The target, a methylated-DNA--[protein]-cysteine S-methyltransferase from unclassified Candidatus Omnitrophota: MSWQRGFTLTLKKREVKKLIKDLSPFEQKVLLKVMEIPLGETRSYKWVANAIGKPGNIRQVARALSKNPYPLIIPCHRVIRSDGNPGGYILGEEAKRFLLDLEKRVKSVIIGECNKRRKNARRIRKENSGTGGKI

The starting binder, a nanobody: QVQLVESGGGLVQAGGSLRLSCVVSGSYSNDNLIGWYRQAPGKQRELVAAIFEDGPTYYVDSVKGRFTISKDNAKKTVYLQMNSLKPEDTADYFCNLQNLLVPYAAVWGQGTQVTVSS

The predicted pose of the binder on its target:
Amino acid sequence: MSWQRGFTLTLKKREVKKLIKDLSPFEQKVLLKVMEIPLGETRSYKWVANAIGKPGNIRQVARALSKNPYPLIIPCHRVIRSDGNPGGYILGEEAKRFLLDLEKRVKSVIIGECNKRRKNARRIRKENSGTGGKI
Amino acid sequence: QVQLVESGGGLVQAGGSLRLSCVVSGSYSNDNLIGWYRQAPGKQRELVAAIFEDGPTYYVDSVKGRFTISKDNAKKTVYLQMNSLKPEDTADYFCNLQNLLVPYAAVWGQGTQVTVSS
């Protein structure tokens, strides 16, 4: 059975810029900065405002995130209030809480797989002294 | 590799129904996020609905009560049941998959056209 054809797209910053080009320059800055937040981590709206050089614009940051056209791709769910409350989300607060918990679980699995690969590489290196045998 | 194949689009009268399918090939964990997006001519692509793993479903307000996303794990298929269709639902519909275990592997299907005539 042949492989079904589709396309795989890993979005780079340049490609995200094209996707959001119709948003204001401020909104684009906010969304692009949010792309830098790693999976399983969160930042505050205040952090985002400071990171784009606009420390007084916290409400404007929240407004910009609400206009995110690609919420599963541009991870606006990773921005929460300073008190730890998730805040709003286009799919609702329950979706945001679920997604944040899911990312913590995925991060734990990624860390575990990396440790297994390091252990396996060391064991394979130790085992690379094999000799040919004869009957 | 994960691949997506969409189907089920077509021409339908206002008030009608369509069921879109997104068949996911390849085998990954249940950490996949699958969403339906749509793009009308001259408009930006927008999220419509999402299903997280084997878990809950979520919708944008404009389709709540009319659209239902569901999953058949045995067939590796995600569906979008669209009821009470309106002309403003006319768009290309795209399935998107993010595999959270492979964070750079966001996959799109090729899209399926839905046209709702009045």

The site was largely hydrophobic. The binder's CDR1, CDR2 and Leu100 of CDR3 met a helical face bearing target Ala95, Phe98, Leu99, Leu102 and Val106. Its framework covered the target loops around Tyr70, Leu72 and Leu91, while the end of CDR3 ran alongside target Thr8 and Leu9. Numbering is sequential along each chain and follows no antibody scheme. However plausible, all structures and binding effects here were computed, not measured.

The first variant, F52S in CDR2, came out behind the starting design in the prediction. Phe52 had rested against target Leu72, Ala95 and Phe98. Serine instead hydrogen-bonded to target Arg105, and in the shifted pose binder Asp54 formed a salt bridge with the same arginine. These polar gains apparently could not replace the ring's hydrophobic contacts.

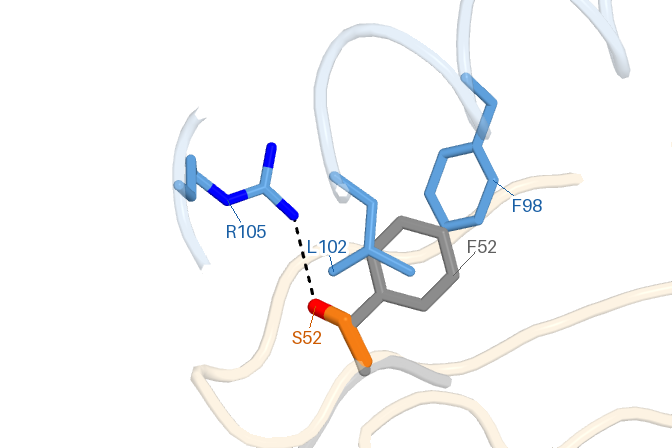
F52S near target Phe98, Leu102 and Arg105, with the old binder laid onto the new pose, the old side chain gray, the new one orange and target residues blue. Here and below, any dashes link polar atoms that lie close in one sampled model; some don't hold up in repeat predictions, and the text doesn't count them.

Y58N, also in CDR2, came out ahead in the prediction and became the running best. Tyr58 had touched target Leu91, Glu94 and Ala95, and the smaller asparagine kept Leu91 and Ala95 but lost Glu94. The contacts alone did not explain the gain.

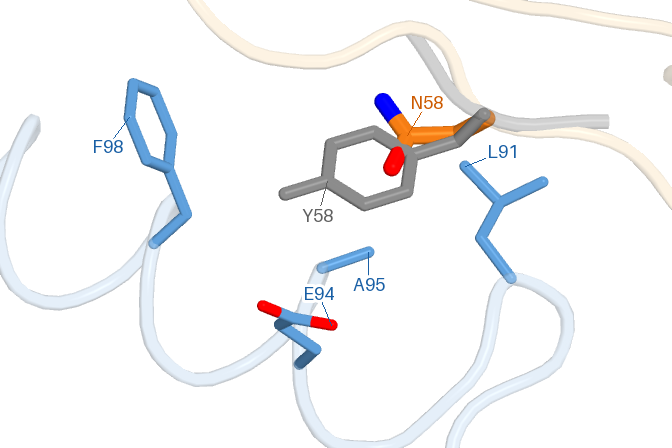
Y58N beside target Leu91, Glu94, Ala95 and Phe98.

Pairing F52V with Y104F in CDR3 put the next variant far behind. In the running best, Phe52 had been nestled among target Leu72, Leu91, Ala95, Phe98 and Leu99, while Tyr104 had touched target Leu11 and Met35 and hydrogen-bonded to their backbones. The variant could not be placed reliably on the target, and this pairing did not separate the loss of a ring from the loss of a hydroxyl.

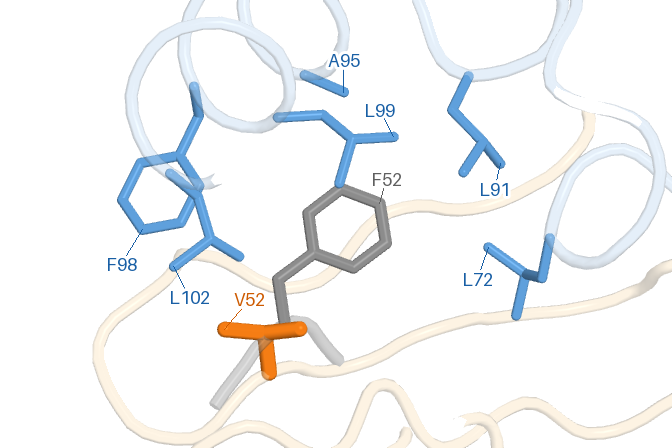
F52V among target Leu72, Leu91, Phe98 and Leu99, with the variant laid onto the earlier pose.

The single CDR2 swap P56A also fell far behind in the prediction. Pro56 had leaned on target Phe98, whereas with alanine no dependable binding pose emerged. Proline restricts the backbone, so it may have shaped the loop as well as supplying a contact.

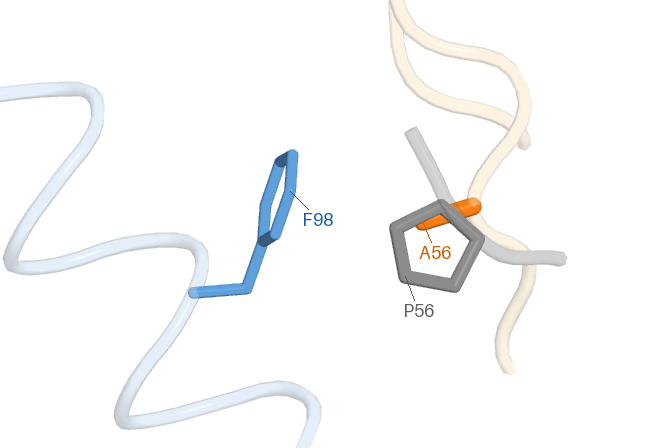
P56A beside target Phe98, with the variant laid onto the earlier pose.

A variant combining L33W, F52I and N99F finished far behind the running best. In CDR1, Trp33 kept leucine's contact with target Leu99 and added Leu72. Ile52 held target Phe98 and Leu99 but gave up Leu72, Leu91 and Ala95, and binder position 99 had no lasting contact either way. Binder Gln98 gained a hydrogen bond to the target backbone while Gln44 lost one. Poorer filling at position 52 was a plausible cause, though no swap was isolated.

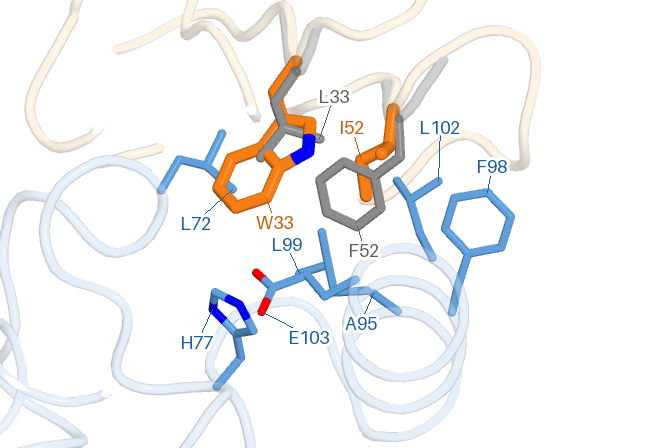
F52I and L33W near target Leu72, Ala95, Phe98 and Leu99.

With L100F and V102E in CDR3, the design came out behind. Leu100 had touched target Leu102 and Val106, and phenylalanine extended this to Leu39 and Glu103. Neither valine nor glutamate at binder position 102 engaged the target steadily. The wider contacts did not account for the setback, which could have come from the bulkier ring or the added charge.

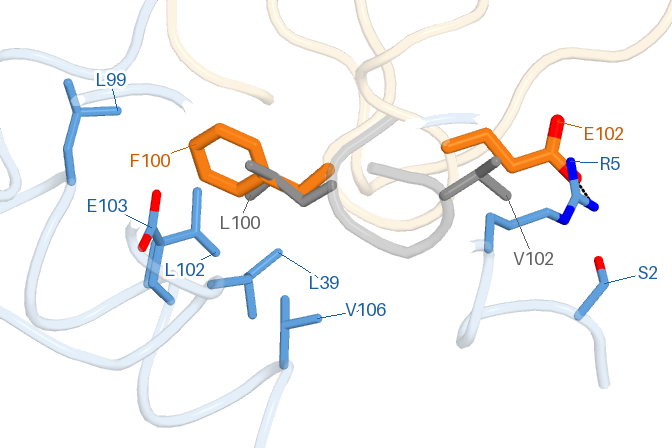
L100F and V102E with target Leu39, Leu102, Glu103 and Val106.

F52V on its own landed far behind in the prediction. The ring's contacts, from target Leu72 across to Leu99, again gave way to an uncertain pose. This swap was therefore enough to produce the earlier collapse without Y104F, probably because a short, branched side chain could not span the pocket.

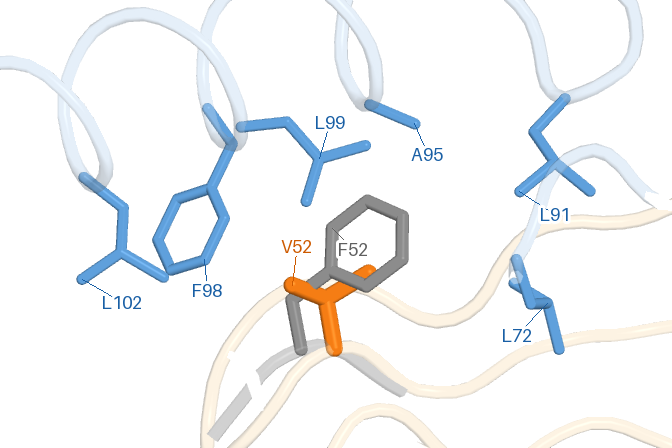
F52V among target Leu72, Leu91, Ala95, Phe98 and Leu99.

The CDR3 swaps V102L, Y104F and A106W together moved ahead in the prediction, joining Y58N in the running best. Ala106 had touched target Ile73 and made a backbone hydrogen bond with Leu9. Tryptophan lost that bond but reached target Lys12 and Val16 as well as Ile73. Phe104 exchanged tyrosine's contacts with target Leu11 and Met35 for Thr8 and Lys12, and binder Gln44 gained a hydrogen bond to target Tyr70. Binder Leu102 found no steady partner. The broad tryptophan ring may have covered more nonpolar surface, but the credit belonged to the set.

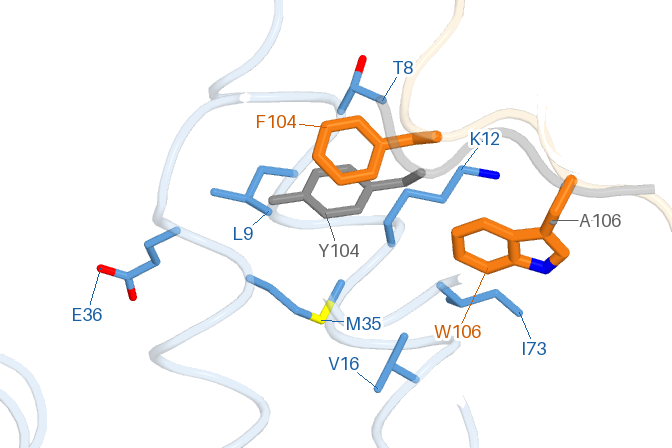
Y104F and A106W near target Thr8, Lys12, Val16, Met35 and Ile73.

D31F with N58F came out ahead as well, and both swaps were carried forward. Asp31 in CDR1 had lacked a stable contact, whereas phenylalanine lay across target Leu102, Val106 and Val109, a nonpolar patch suited to an aromatic ring. Phe58 kept target Leu91 and Ala95 and regained Glu94, while binder Leu101 lost target Val106. Since Phe58 essentially restored the original tyrosine's contacts, Phe31 seemed the likelier contributor, although neither was tested alone.

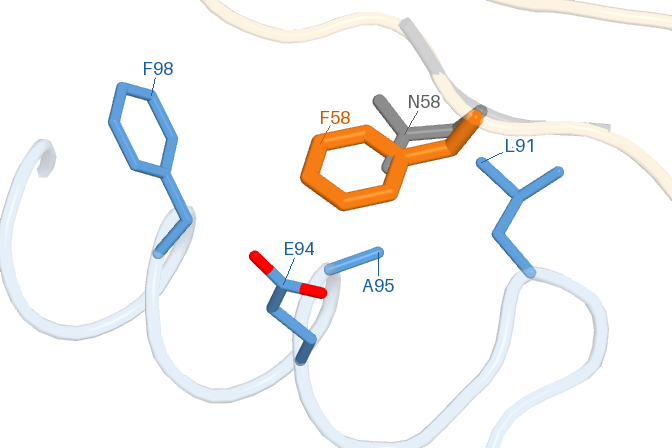
N58F beside target Leu91, Glu94, Ala95 and Phe98.

The prediction placed F52Y behind this new running best. Tyrosine retained target Phe98 and picked up Leu102, but lost Leu72, Leu91, Ala95 and Leu99. Binder Phe31 also lost target Leu102, and new hydrogen bonds elsewhere did not make up the difference. The hydrophobic pocket seemingly had no good place for an added hydroxyl.

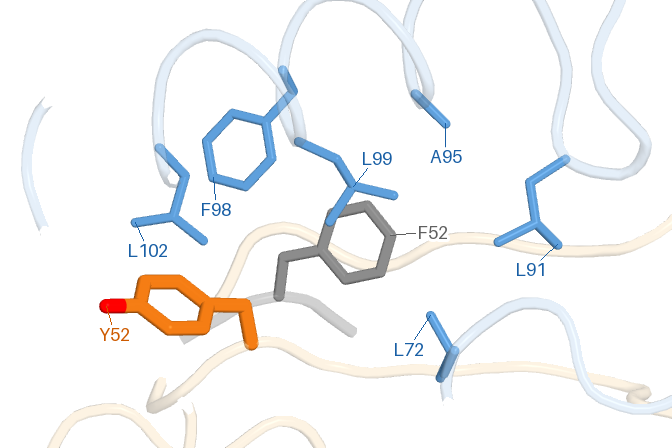
F52Y among target Leu72, Leu91, Phe98 and Leu102.

A variant carrying F52P and N96R trailed far behind. Of phenylalanine's partners, proline kept only target Phe98. Arg96 in CDR3 settled against target Ile73, which asparagine had only grazed, but binder Gln44 lost its hydrogen bond to target Tyr70. A vacated pocket fitted the other results at position 52, though arginine may have added to the cost.

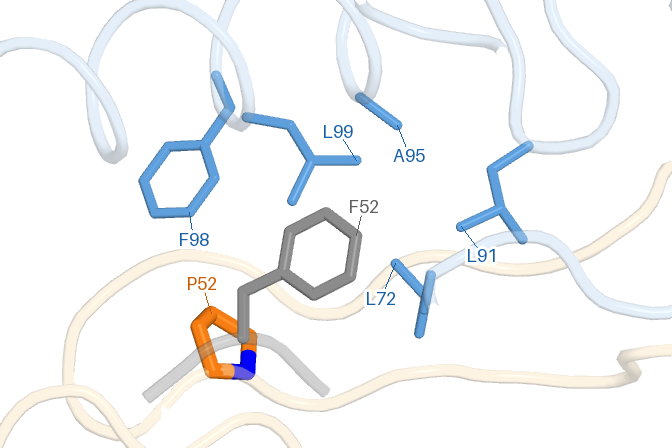
F52P with target Leu72, Leu91, Ala95, Phe98 and Leu99.

P56I came out behind in the prediction. Isoleucine still met target Phe98, as proline had, but binder Phe52 slipped from target Leu72 and Leu91 toward Leu102, and binder Leu33 lost target Leu99. This suggested that proline helped seat its neighbours, a role that hydrophobicity alone could not fill.

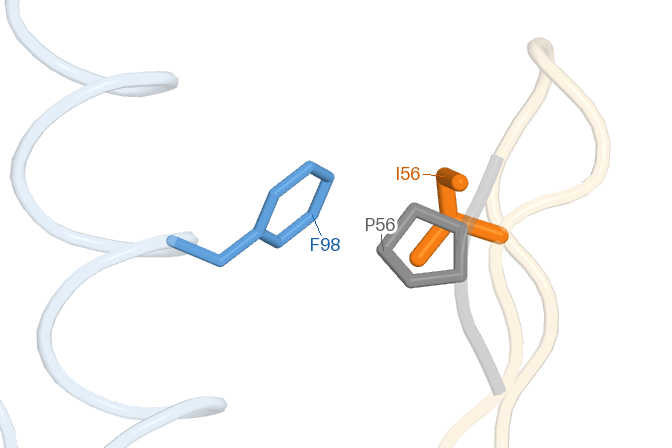
P56I beside target Phe98.

Together, P56S, L101V and L102Y left the design far behind. The swapped positions behaved much as before: Ser56 touched target Phe98, Val101 touched target Ile110, and Tyr102 had no steady partner. Elsewhere, however, binder Phe31, Leu33 and Phe52 lost target Leu102, Leu99 and Leu72, respectively. The resemblance to P56I pointed toward the missing proline without clearing the other swaps.

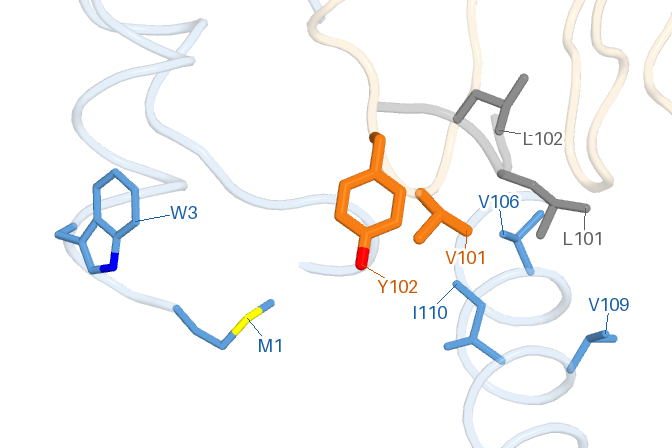
L101V and L102Y near target Trp3, Val106, Val109 and Ile110.

The CDR1 pair L33M and G35H fell behind the running best. Methionine only brushed target Leu99, where leucine had sat snugly, while histidine pressed against target Leu72, which glycine had hardly reached. Binder Asp54 gained a salt bridge to target Arg105, but Phe52 lost target Leu91 and Ala95. Added bulk at position 35 may have nudged that ring out of place.

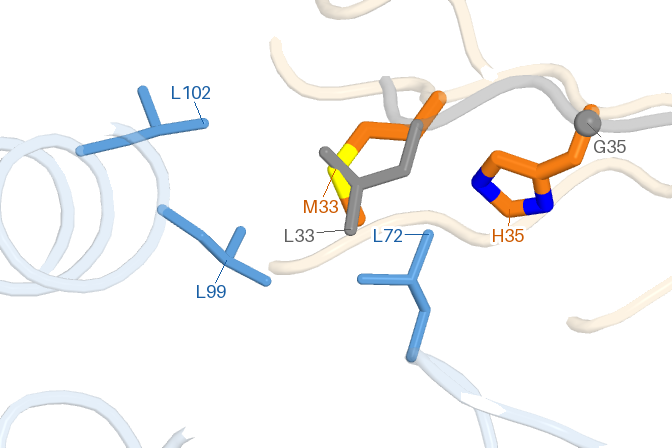
L33M and G35H with target Leu72, Leu99 and Leu102.

L100F combined with F104V came out behind in the prediction. Phe100 kept leucine's contacts with target Leu39 and Val106 but lost Leu102. Phe104 had lain along target Thr8, Leu9 and Lys12, with a backbone hydrogen bond to Lys12, whereas valine merely skimmed that lysine. Binder Phe31 also lost target Leu102 and Val109. Either swap could have been responsible.

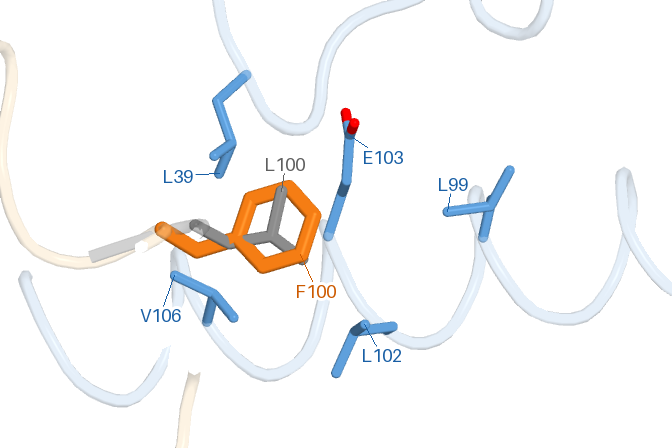
L100F among target Leu39, Leu99, Leu102 and Val106.

The best design overall carried D31F, Y58F (by way of asparagine), V102L, Y104F and A106W. It came out far ahead of the start in the prediction, with a confidently modelled interface.

Its sequence: QVQLVESGGGLVQAGGSLRLSCVVSGSYSNFNLIGWYRQAPGKQRELVAAIFEDGPTFYVDSVKGRFTISKDNAKKTVYLQMNSLKPEDTADYFCNLQNLLLPFAWVWGQGTQVTVSS

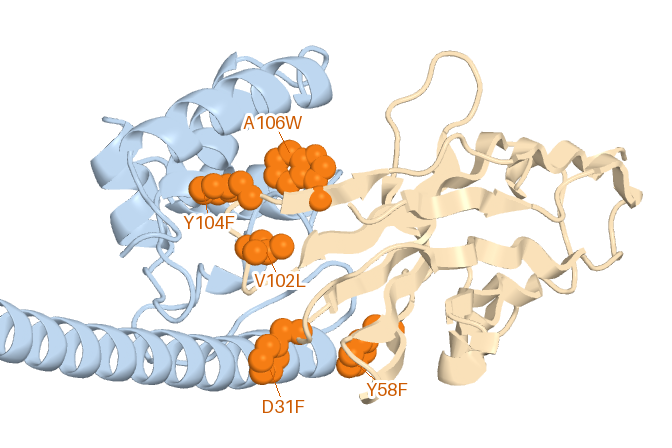
The whole final complex, with the target pale blue, the binder pale orange and side chains that differ from the start as orange spheres.

Above all, the predictions favored phenylalanine at binder position 52, bridging target Leu72 and Leu91 and the helix bearing Ala95, Phe98 and Leu99, with Pro56 nearby against target Phe98. Around this core they favored aromatic residues, introduced in groups: Phe31 on target Leu102, Val106 and Val109, Phe104 along Thr8, Leu9 and Lys12, and Trp106 against Lys12, Val16 and Ile73. Binder position 58 accommodated asparagine or phenylalanine, and the unchanged framework covered the target's Tyr70 loop.

The predictions argued against smaller or more polar residues at binder position 52 and against replacing Pro56. With less certainty, because the swaps came in combinations, they favored keeping Leu33, Gly35 and Leu100 and avoiding a small residue at position 104. New hydrogen bonds or salt bridges never rescued a variant that had given up hydrophobic contacts at position 52.